Nanobody replacements against bacterial shikimate kinase

Target, bacterial shikimate kinase: MKNIILTGFMGTGKSSVGRRLARELNLKFIDTDDLIEKEAGIPIAQIFSQFGEAYFRRLESKVVNKISSDTDVVISTGGGAIVNPENLEALKKSGIVICLTASIDAILIRIGEGDERPLVSQGDKREVISNLLQVREPFYKKADFIIDTTTKTVGEVVKEIKKIVS

Starting nanobody, numbered sequentially along the chain: QVQLVESGGGVVQPGRSLRLSCAASGFISILSIMGWYRQAPGKQRELVASIKVVNGKTYYADSVKGRFTISRDNSKNTMYLQMNSLKPEDTAVYYCAKISMPFKGGFNVVWGQGTQVTVSS

Predicted complex (target, then binder):
Amino acid sequence: MKNIILTGFMGTGKSSVGRRLARELNLKFIDTDDLIEKEAGIPIAQIFSQFGEAYFRRLESKVVNKISSDTDVVISTGGGAIVNPENLEALKKSGIVICLTASIDAILIRIGEGDERPLVSQGDKREVISNLLQVREPFYKKADFIIDTTTKTVGEVVKEIKKIVS
Amino acid sequence: QVQLVESGGGVVQPGRSLRLSCAASGFISILSIMGWYRQAPGKQRELVASIKVVNGKTYYADSVKGRFTISRDNSKNTMYLQMNSLKPEDTAVYYCAKISMPFKGGFNVVWGQGTQVTVSS
Repeated sequence: MKNIILTGFMGTGKSSVGRRLARELNLKFIDTDDLIEKEAGIPIAQIFSQFGEAYFRRLESKVVNKISSDTDVVISTGGGAIVNPENLEALKKSGIVICLTASIDAILIRIGEGDERPLVSQGDKREVISNLLQVREPFYKKADFIIDTTTKTVGEVVKEIKKIVS
Repeated sequence: QVQLVESGGGVVQPGRSLRLSCAASGFISILSIMGWYRQAPGKQRELVASIKVVNGKTYYADSVKGRFTISRDNSKNTMYLQMNSLKPEDTAVYYCAKISMPFKGGFNVVWGQGTQVTVSS
């Protein structure tokens, strides 16, 4: 079976959808962020603070190349992974790339009041997230399929993905 | 690692202008948003203006629209805030910030140390 790759912004349900989809299809679930942390031996927050984003992106590409040789896996990627065209190409060769999207309001509700909120969004969290989404939107459109999760349950999204891959 | 250093703050009379600079050292991803925040005494830090690295498109808070202009010089890796028609309400410490892509567990924000802007008669 071709791999199933879920990408998209935080708060779109990649992990919840990916885990349930993998369970229902009797496939493994792999999160690339987990593999990046395993490769580095430290959390991603520390990768950024100690080595910077460029270093994180190189690790991300290394992980993407490694997992693209697997089969029968549901893969969740970070929201920036497919911006690198080599990463997108490798993932598309290994399987079907599906971007999960949601409205800004849905994303805000799903991510809630996180610990990083006081540092990023002292009343401006909506605008920051909107700008980050707009930057990524052209790259997300390059996925094989896009599913808007705004008004859908995890089960409904999983059902849609099953139709796509069948 | 990216480091951000602000400059250009000072004391000015109402109606005058200042230009802030934010020099960045290190790599800035095309996925980044660069921005200016400010914090007045006793108030929370607020976003003033931002610019998308990928395409240069900007955002302005309502309180500064038409008076402030954010820009970026890619060749110098430097961001600017041109502040015209300054008002006493603009008095604050101004911080530049790099906001990168969210990942599991949150946002990555790099802050400068800040530069004081004081608008008084």

All structures and binding effects described here are computed predictions, not experimental measurements.

1. What does p.Ile33Trp do in the binder's CDR1? Result: Computed binding goes down sharply, and the starting design remains the baseline. Ile33 rests against target Asn131 and Leu132, whereas the tryptophan variant cannot be placed reliably. The indole is probably too bulky for the space beside this helix.

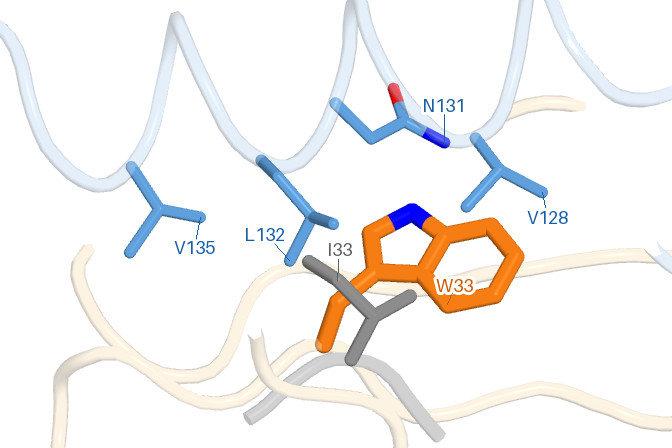
The p.Ile33Trp replacement, with the old side chain gray, the new one orange, and target Val128, Asn131, Leu132 and Val135 blue. In every panel, a dashed line is a polar contact in that particular model; the description keeps to bonds found in a majority of the models.

2. How does the binder fare with p.Leu31Pro in CDR1 and p.Lys52His in CDR2? Result: It ranks far lower, so neither is kept. Leu31 lies against target Val83 and Arg136, while Lys52 hydrogen-bonds to target Asn131 and Gln134. The variant has no dependable binding geometry. Proline may distort the loop and histidine may lack reach, but this round cannot separate their effects.

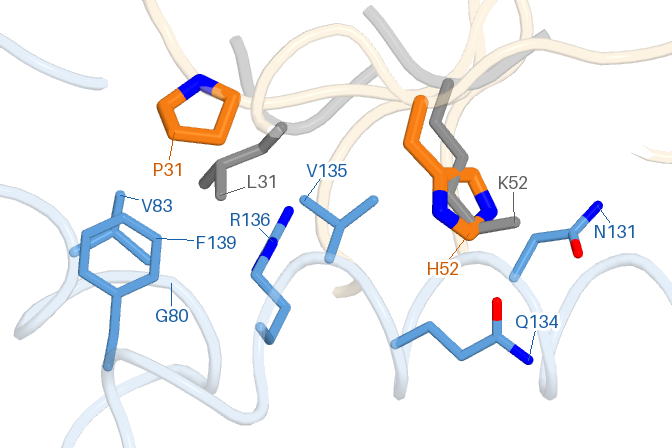
The p.Leu31Pro and p.Lys52His replacements with target Val83, Asn131, Gln134 and Arg136.

3. What follows from pairing p.Phe107Lys with p.Asn108Ile in CDR3? Result: Predicted affinity decreases greatly, and the baseline stands. Phe107 sits among target Val128, Ile129 and Leu132, and Asn108 meets target Phe48. No convincing complex emerges for the variant. Burying a charge in that hydrophobic patch is a plausible cause, although the isoleucine could contribute.

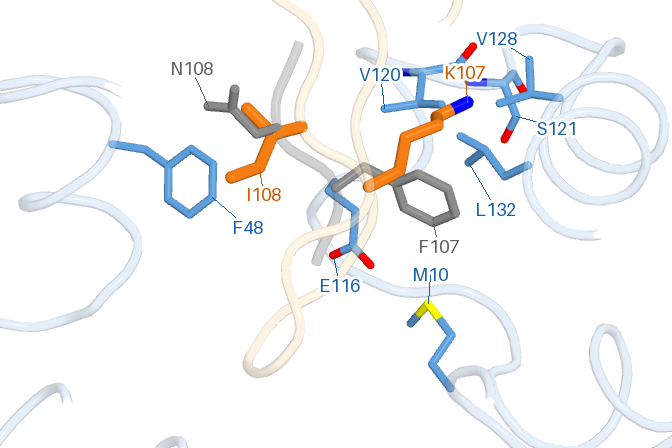
The p.Phe107Lys and p.Asn108Ile variant laid onto the earlier design's pose, with target Met10, Phe48, Val128 and Leu132.

4. Does p.Lys52Arg, which preserves the positive charge, make a difference? Result: The modelled interface improves, and Arg52 enters the baseline. Like lysine, it hydrogen-bonds to target Asn131 and Gln134 and touches Val135. Elsewhere, binder Lys104 gains a backbone hydrogen bond to target Asp33. The broad guanidinium group may engage the target's amide side chains with better geometry.

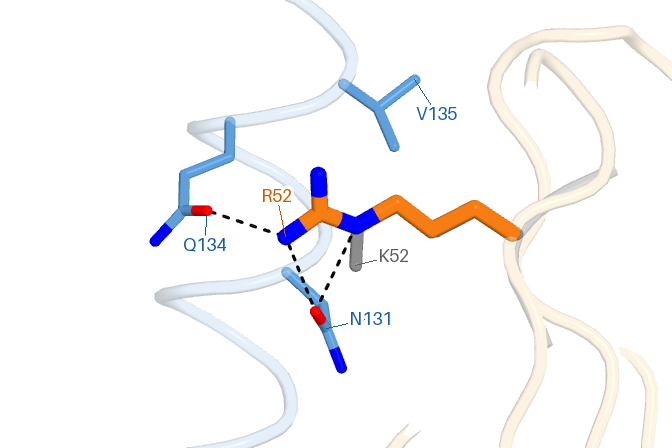
The p.Lys52Arg replacement beside target Asn131, Gln134 and Val135.

5. What happens when p.Phe103Gly removes an aromatic ring from CDR3? Result: Computed binding goes up greatly, and Gly103 is carried forward. The ring's packing against target Ile44 and Ala45 disappears, and glycine only grazes target Asp33. However, binder Pro102 now reaches target Ile44, binder Lys104 trades a salt bridge with target Asp31 for packing against Glu37, and binder Ser29 hydrogen-bonds to target Glu53. Less bulk and more flexibility probably let the loop settle better.

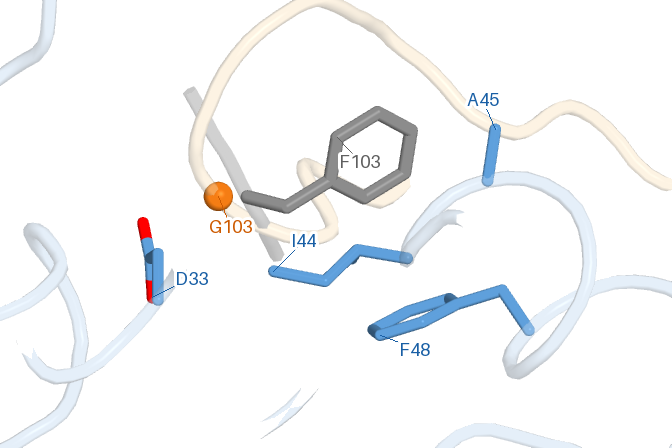
The p.Phe103Gly replacement with target Asp33, Ile44, Ala45 and Phe48.

6. How does a shorter, neutral side chain perform in p.Arg52Asn? Result: The modelled interface deteriorates severely, so arginine stays. Asparagine makes only glancing contact and loses the hydrogen bonds to target Asn131 and Gln134. Binder Val54 also leaves target Val135, and new packing against target Val128 and Leu132 does not compensate. This position appears to need a long hydrogen-bond donor.

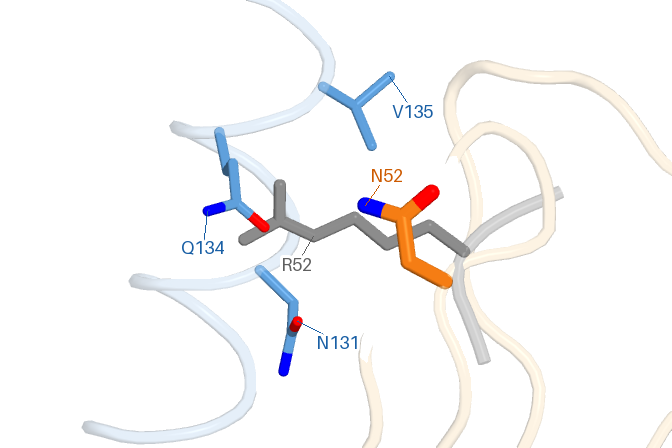
The p.Arg52Asn replacement near target Asn131, Gln134 and Val135.

7. What is the combined effect of p.Ile33Leu in CDR1 and p.Pro102Ile in CDR3? Result: Predicted affinity increases, and both join the baseline. Binder residue 33 keeps target Asn131 and exchanges Leu132 for Val128, while binder residue 102 keeps target Phe48 and exchanges Ile44 for Ala45. Binder Ser100 gains a hydrogen bond to target Glu53 as binder Ser50 loses its bond to target Asn131. Either replacement could be refining the hydrophobic fit.

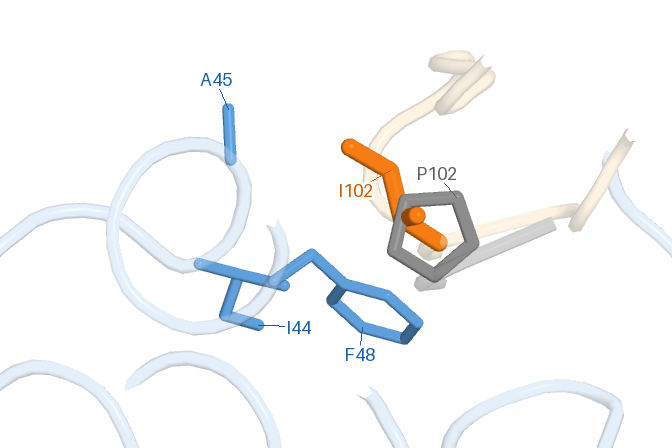
The p.Pro102Ile replacement with target Ile44, Ala45 and Phe48.

8. Where does p.Phe27Pro in CDR1 rank? Result: It is about level with the baseline and is not adopted. Phenylalanine touches target Ala54, whereas proline has no lasting partner. That contact seems to contribute little.

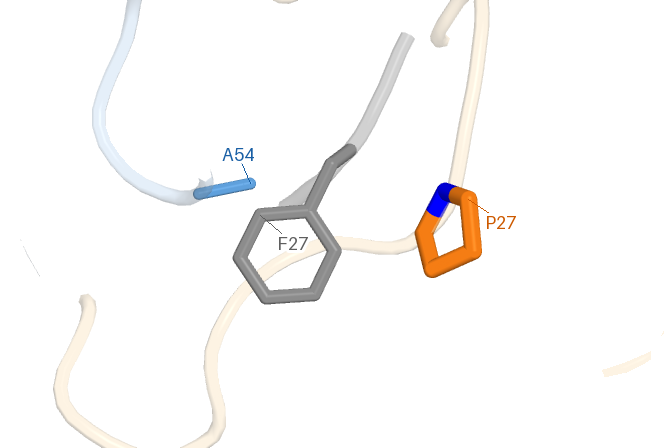
The p.Phe27Pro replacement beside target Ala54.

9. Does moving a side-chain branch, with p.Ile102Leu, matter? Result: Computed binding is essentially unchanged, and isoleucine stays. Leucine retains target Ala45 and Phe48 and adds Ile44. This nonpolar surface apparently accepts either shape, and an added contact need not bring a gain.

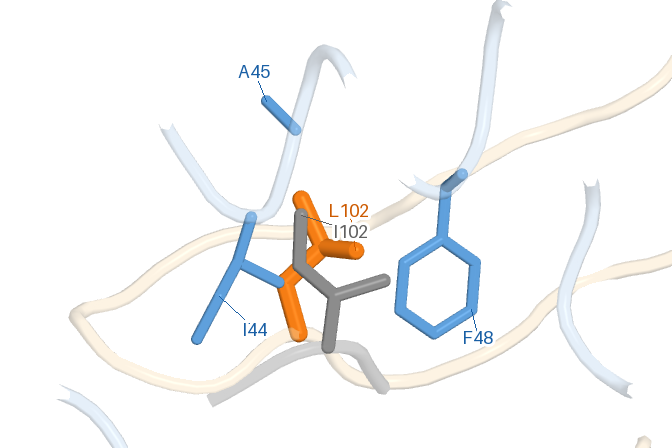
The p.Ile102Leu replacement near target Ile44, Ala45 and Phe48.

10. What comes of placing a small polar residue in CDR1 with p.Leu31Thr? Result: The design ranks lower and is set aside. Threonine still meets target Val83 and Arg136 and adds Val135, but binder Arg52 loses its packing against target Gln134. Leucine's larger nonpolar surface may fill the site better, though the contacts alone do not explain the drop.

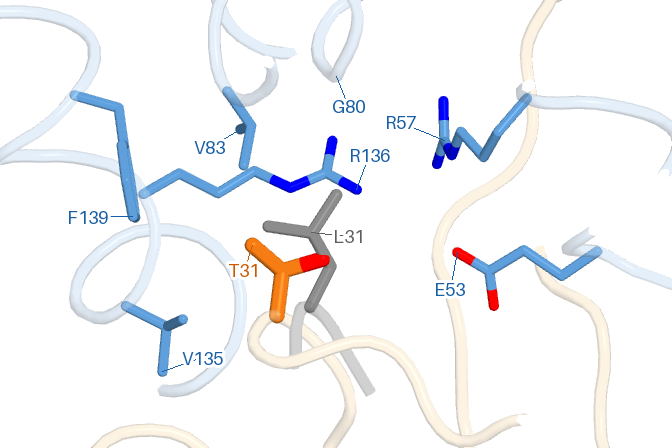
The p.Leu31Thr replacement with target Val83, Val135 and Arg136.

11. How does p.Lys104Arg in CDR3 compare with the baseline? Result: Predicted affinity holds about steady, and lysine is retained. Lysine forms salt bridges with target Asp34 and Glu37, and arginine extends these to target Asp31. Either long, positive side chain seems sufficient for this acidic patch.

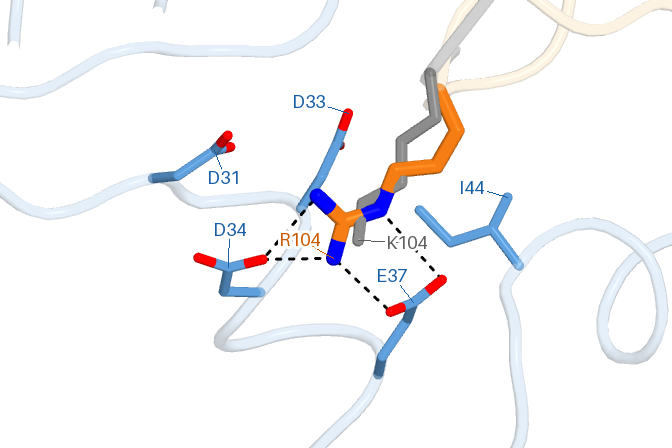
The p.Lys104Arg replacement among target Asp31, Asp33, Asp34 and Glu37.

12. What does a positive charge do in CDR1, through p.Leu31Arg? Result: Computed binding goes down, so leucine remains. Arginine keeps contact with target Val83 and hydrogen-bonds to the backbone of target Gly80, but it gives up packing against target Arg136 and lies close to Arg57. Repulsion may outweigh the new bond. Together with the threonine round, this suggests a preference for a hydrophobic residue.

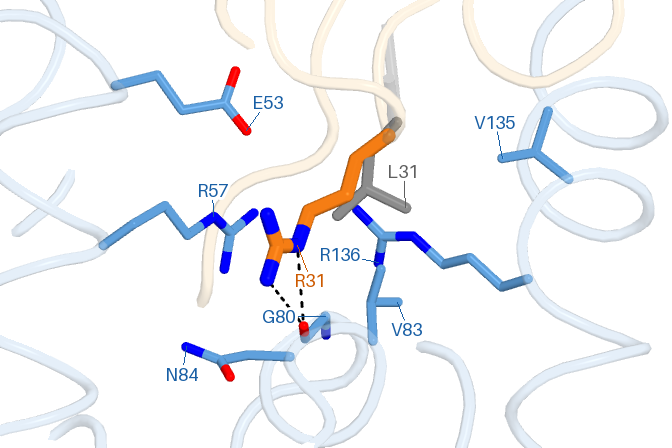
The p.Leu31Arg replacement with target Arg57, Gly80, Val83 and Arg136.

13. How does the neighbouring binder position respond to p.Ile30His? Result: The modelled interface deteriorates, and Ile30 is kept. Both side chains merely brush target Val83, Val135 and Phe139, so the contacts offer no clear explanation. Histidine may be less suited to these nonpolar surroundings.

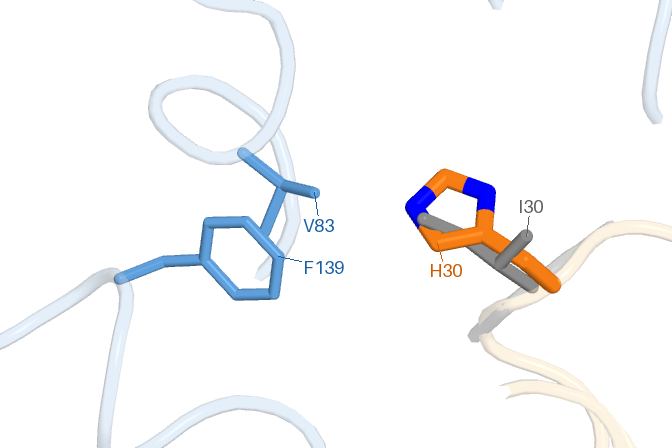
The p.Ile30His replacement near target Val83 and Phe139.

14. What is the effect of removing a CDR3 side chain with p.Asn108Gly? Result: The design ranks about the same, leaving the baseline in place. Contact with target Phe48 fades. Elsewhere, binder Met101 gains a backbone hydrogen bond to target Arg57, while binder Gln1 and Ser29 lose hydrogen bonds. The asparagine side chain appears dispensable.

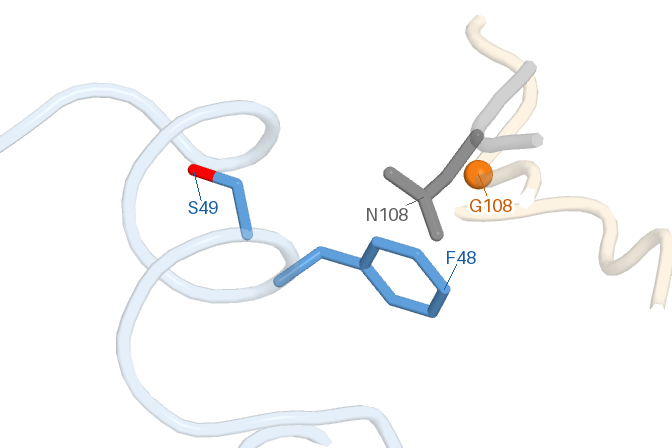
The p.Asn108Gly replacement beside target Phe48 and Ser49.

15. What happens with p.Ile99Pro near the start of CDR3? Result: Predicted affinity decreases steeply, and the replacement is dropped. Isoleucine leans on target Val128, but the proline variant finds no reliable docking position. Proline restricts the backbone and removes its amide hydrogen, which may misdirect the whole loop.

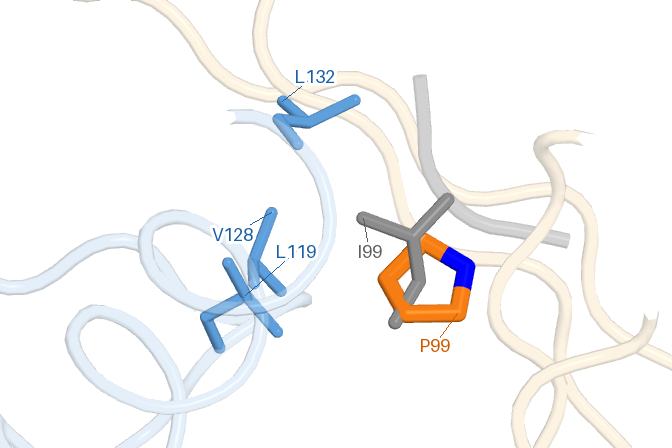
The p.Ile99Pro replacement with target Leu119, Val128 and Leu132.

16. How do p.Ser32Asn in CDR1 and p.Phe107Leu in CDR3 perform together? Result: Computed binding goes up, and both are carried forward. Serine scarcely reaches target Glu53, whereas asparagine hydrogen-bonds to it, and the bond from binder Ser29 is lost. In the baseline, Phe107 contacts target Met10, Leu119, Ile129 and Leu132, while the smaller leucine rests on target Val128. The gain could reflect asparagine's reach, an easier fit for leucine, or both.

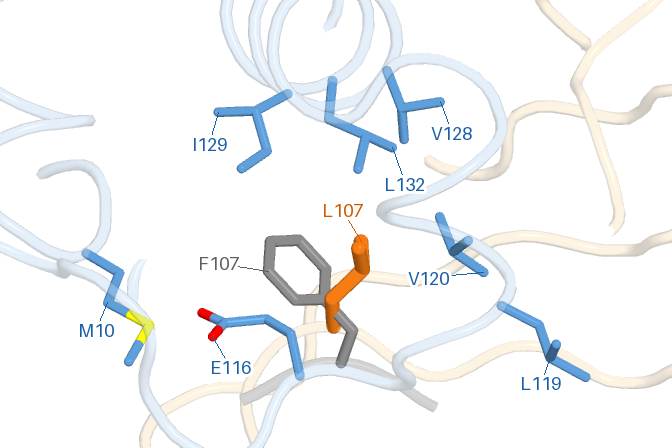
The p.Phe107Leu replacement among target Met10, Leu119, Val128, Ile129 and Leu132.

17. Does trimming a carbon with p.Ile102Val change the picture? Result: The modelled interface is about as good as before, and isoleucine remains. Ile102 touches target Ile44 and Phe48, while valine touches target Phe48 and Phe56. As with leucine, keeping an aliphatic group against that Phe48 ring seems to be enough.

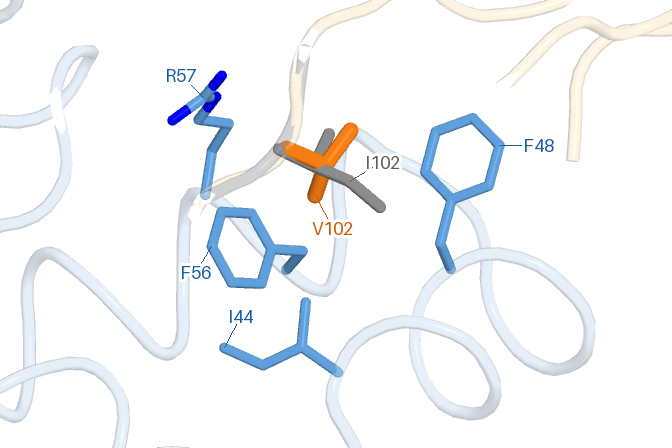
The p.Ile102Val replacement with target Ile44, Phe48, Phe56 and Arg57.

The best design comes from round 16 and ranks far higher than the start, with a confidently predicted interface. It carries p.Ser32Asn, p.Ile33Leu, p.Lys52Arg, p.Pro102Ile, p.Phe103Gly and p.Phe107Leu.

Final nanobody: QVQLVESGGGVVQPGRSLRLSCAASGFISILNLMGWYRQAPGKQRELVASIRVVNGKTYYADSVKGRFTISRDNSKNTMYLQMNSLKPEDTAVYYCAKISMIGKGGLNVVWGQGTQVTVSS

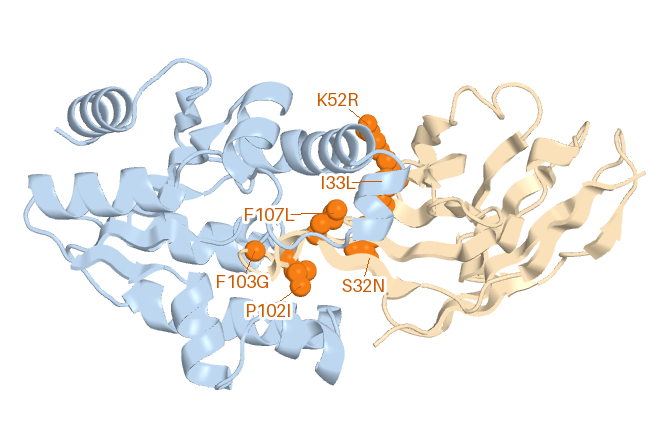
The whole final complex, with the target pale blue, the binder pale orange and side chains that differ from the start as orange spheres.

Along the target helix from Val128 to Arg136, the predictions favor moderately sized hydrophobic binder residues: Leu31, Leu33, Ile99 and Leu107, with Ile30 nearby. They also favor a long donor at binder position 52, preferably arginine, to reach target Asn131 and Gln134. Target Glu53 is met by polar partners in binder Asn32, Lys98 and Ser100. The support for Asn32, Leu33 and Leu107 comes only from paired replacements.

In the middle of CDR3, the predictions favor an aliphatic residue at 102 against target Phe48, glycine over phenylalanine at 103, and lysine or arginine at 104 facing target Asp34 and Glu37. Binder positions 27 and 108 look more forgiving. The changes to avoid are histidine at 30, polar or positive residues at 31, great bulk at 33, a short side chain at 52, proline at 99 and, probably, a charge at 107.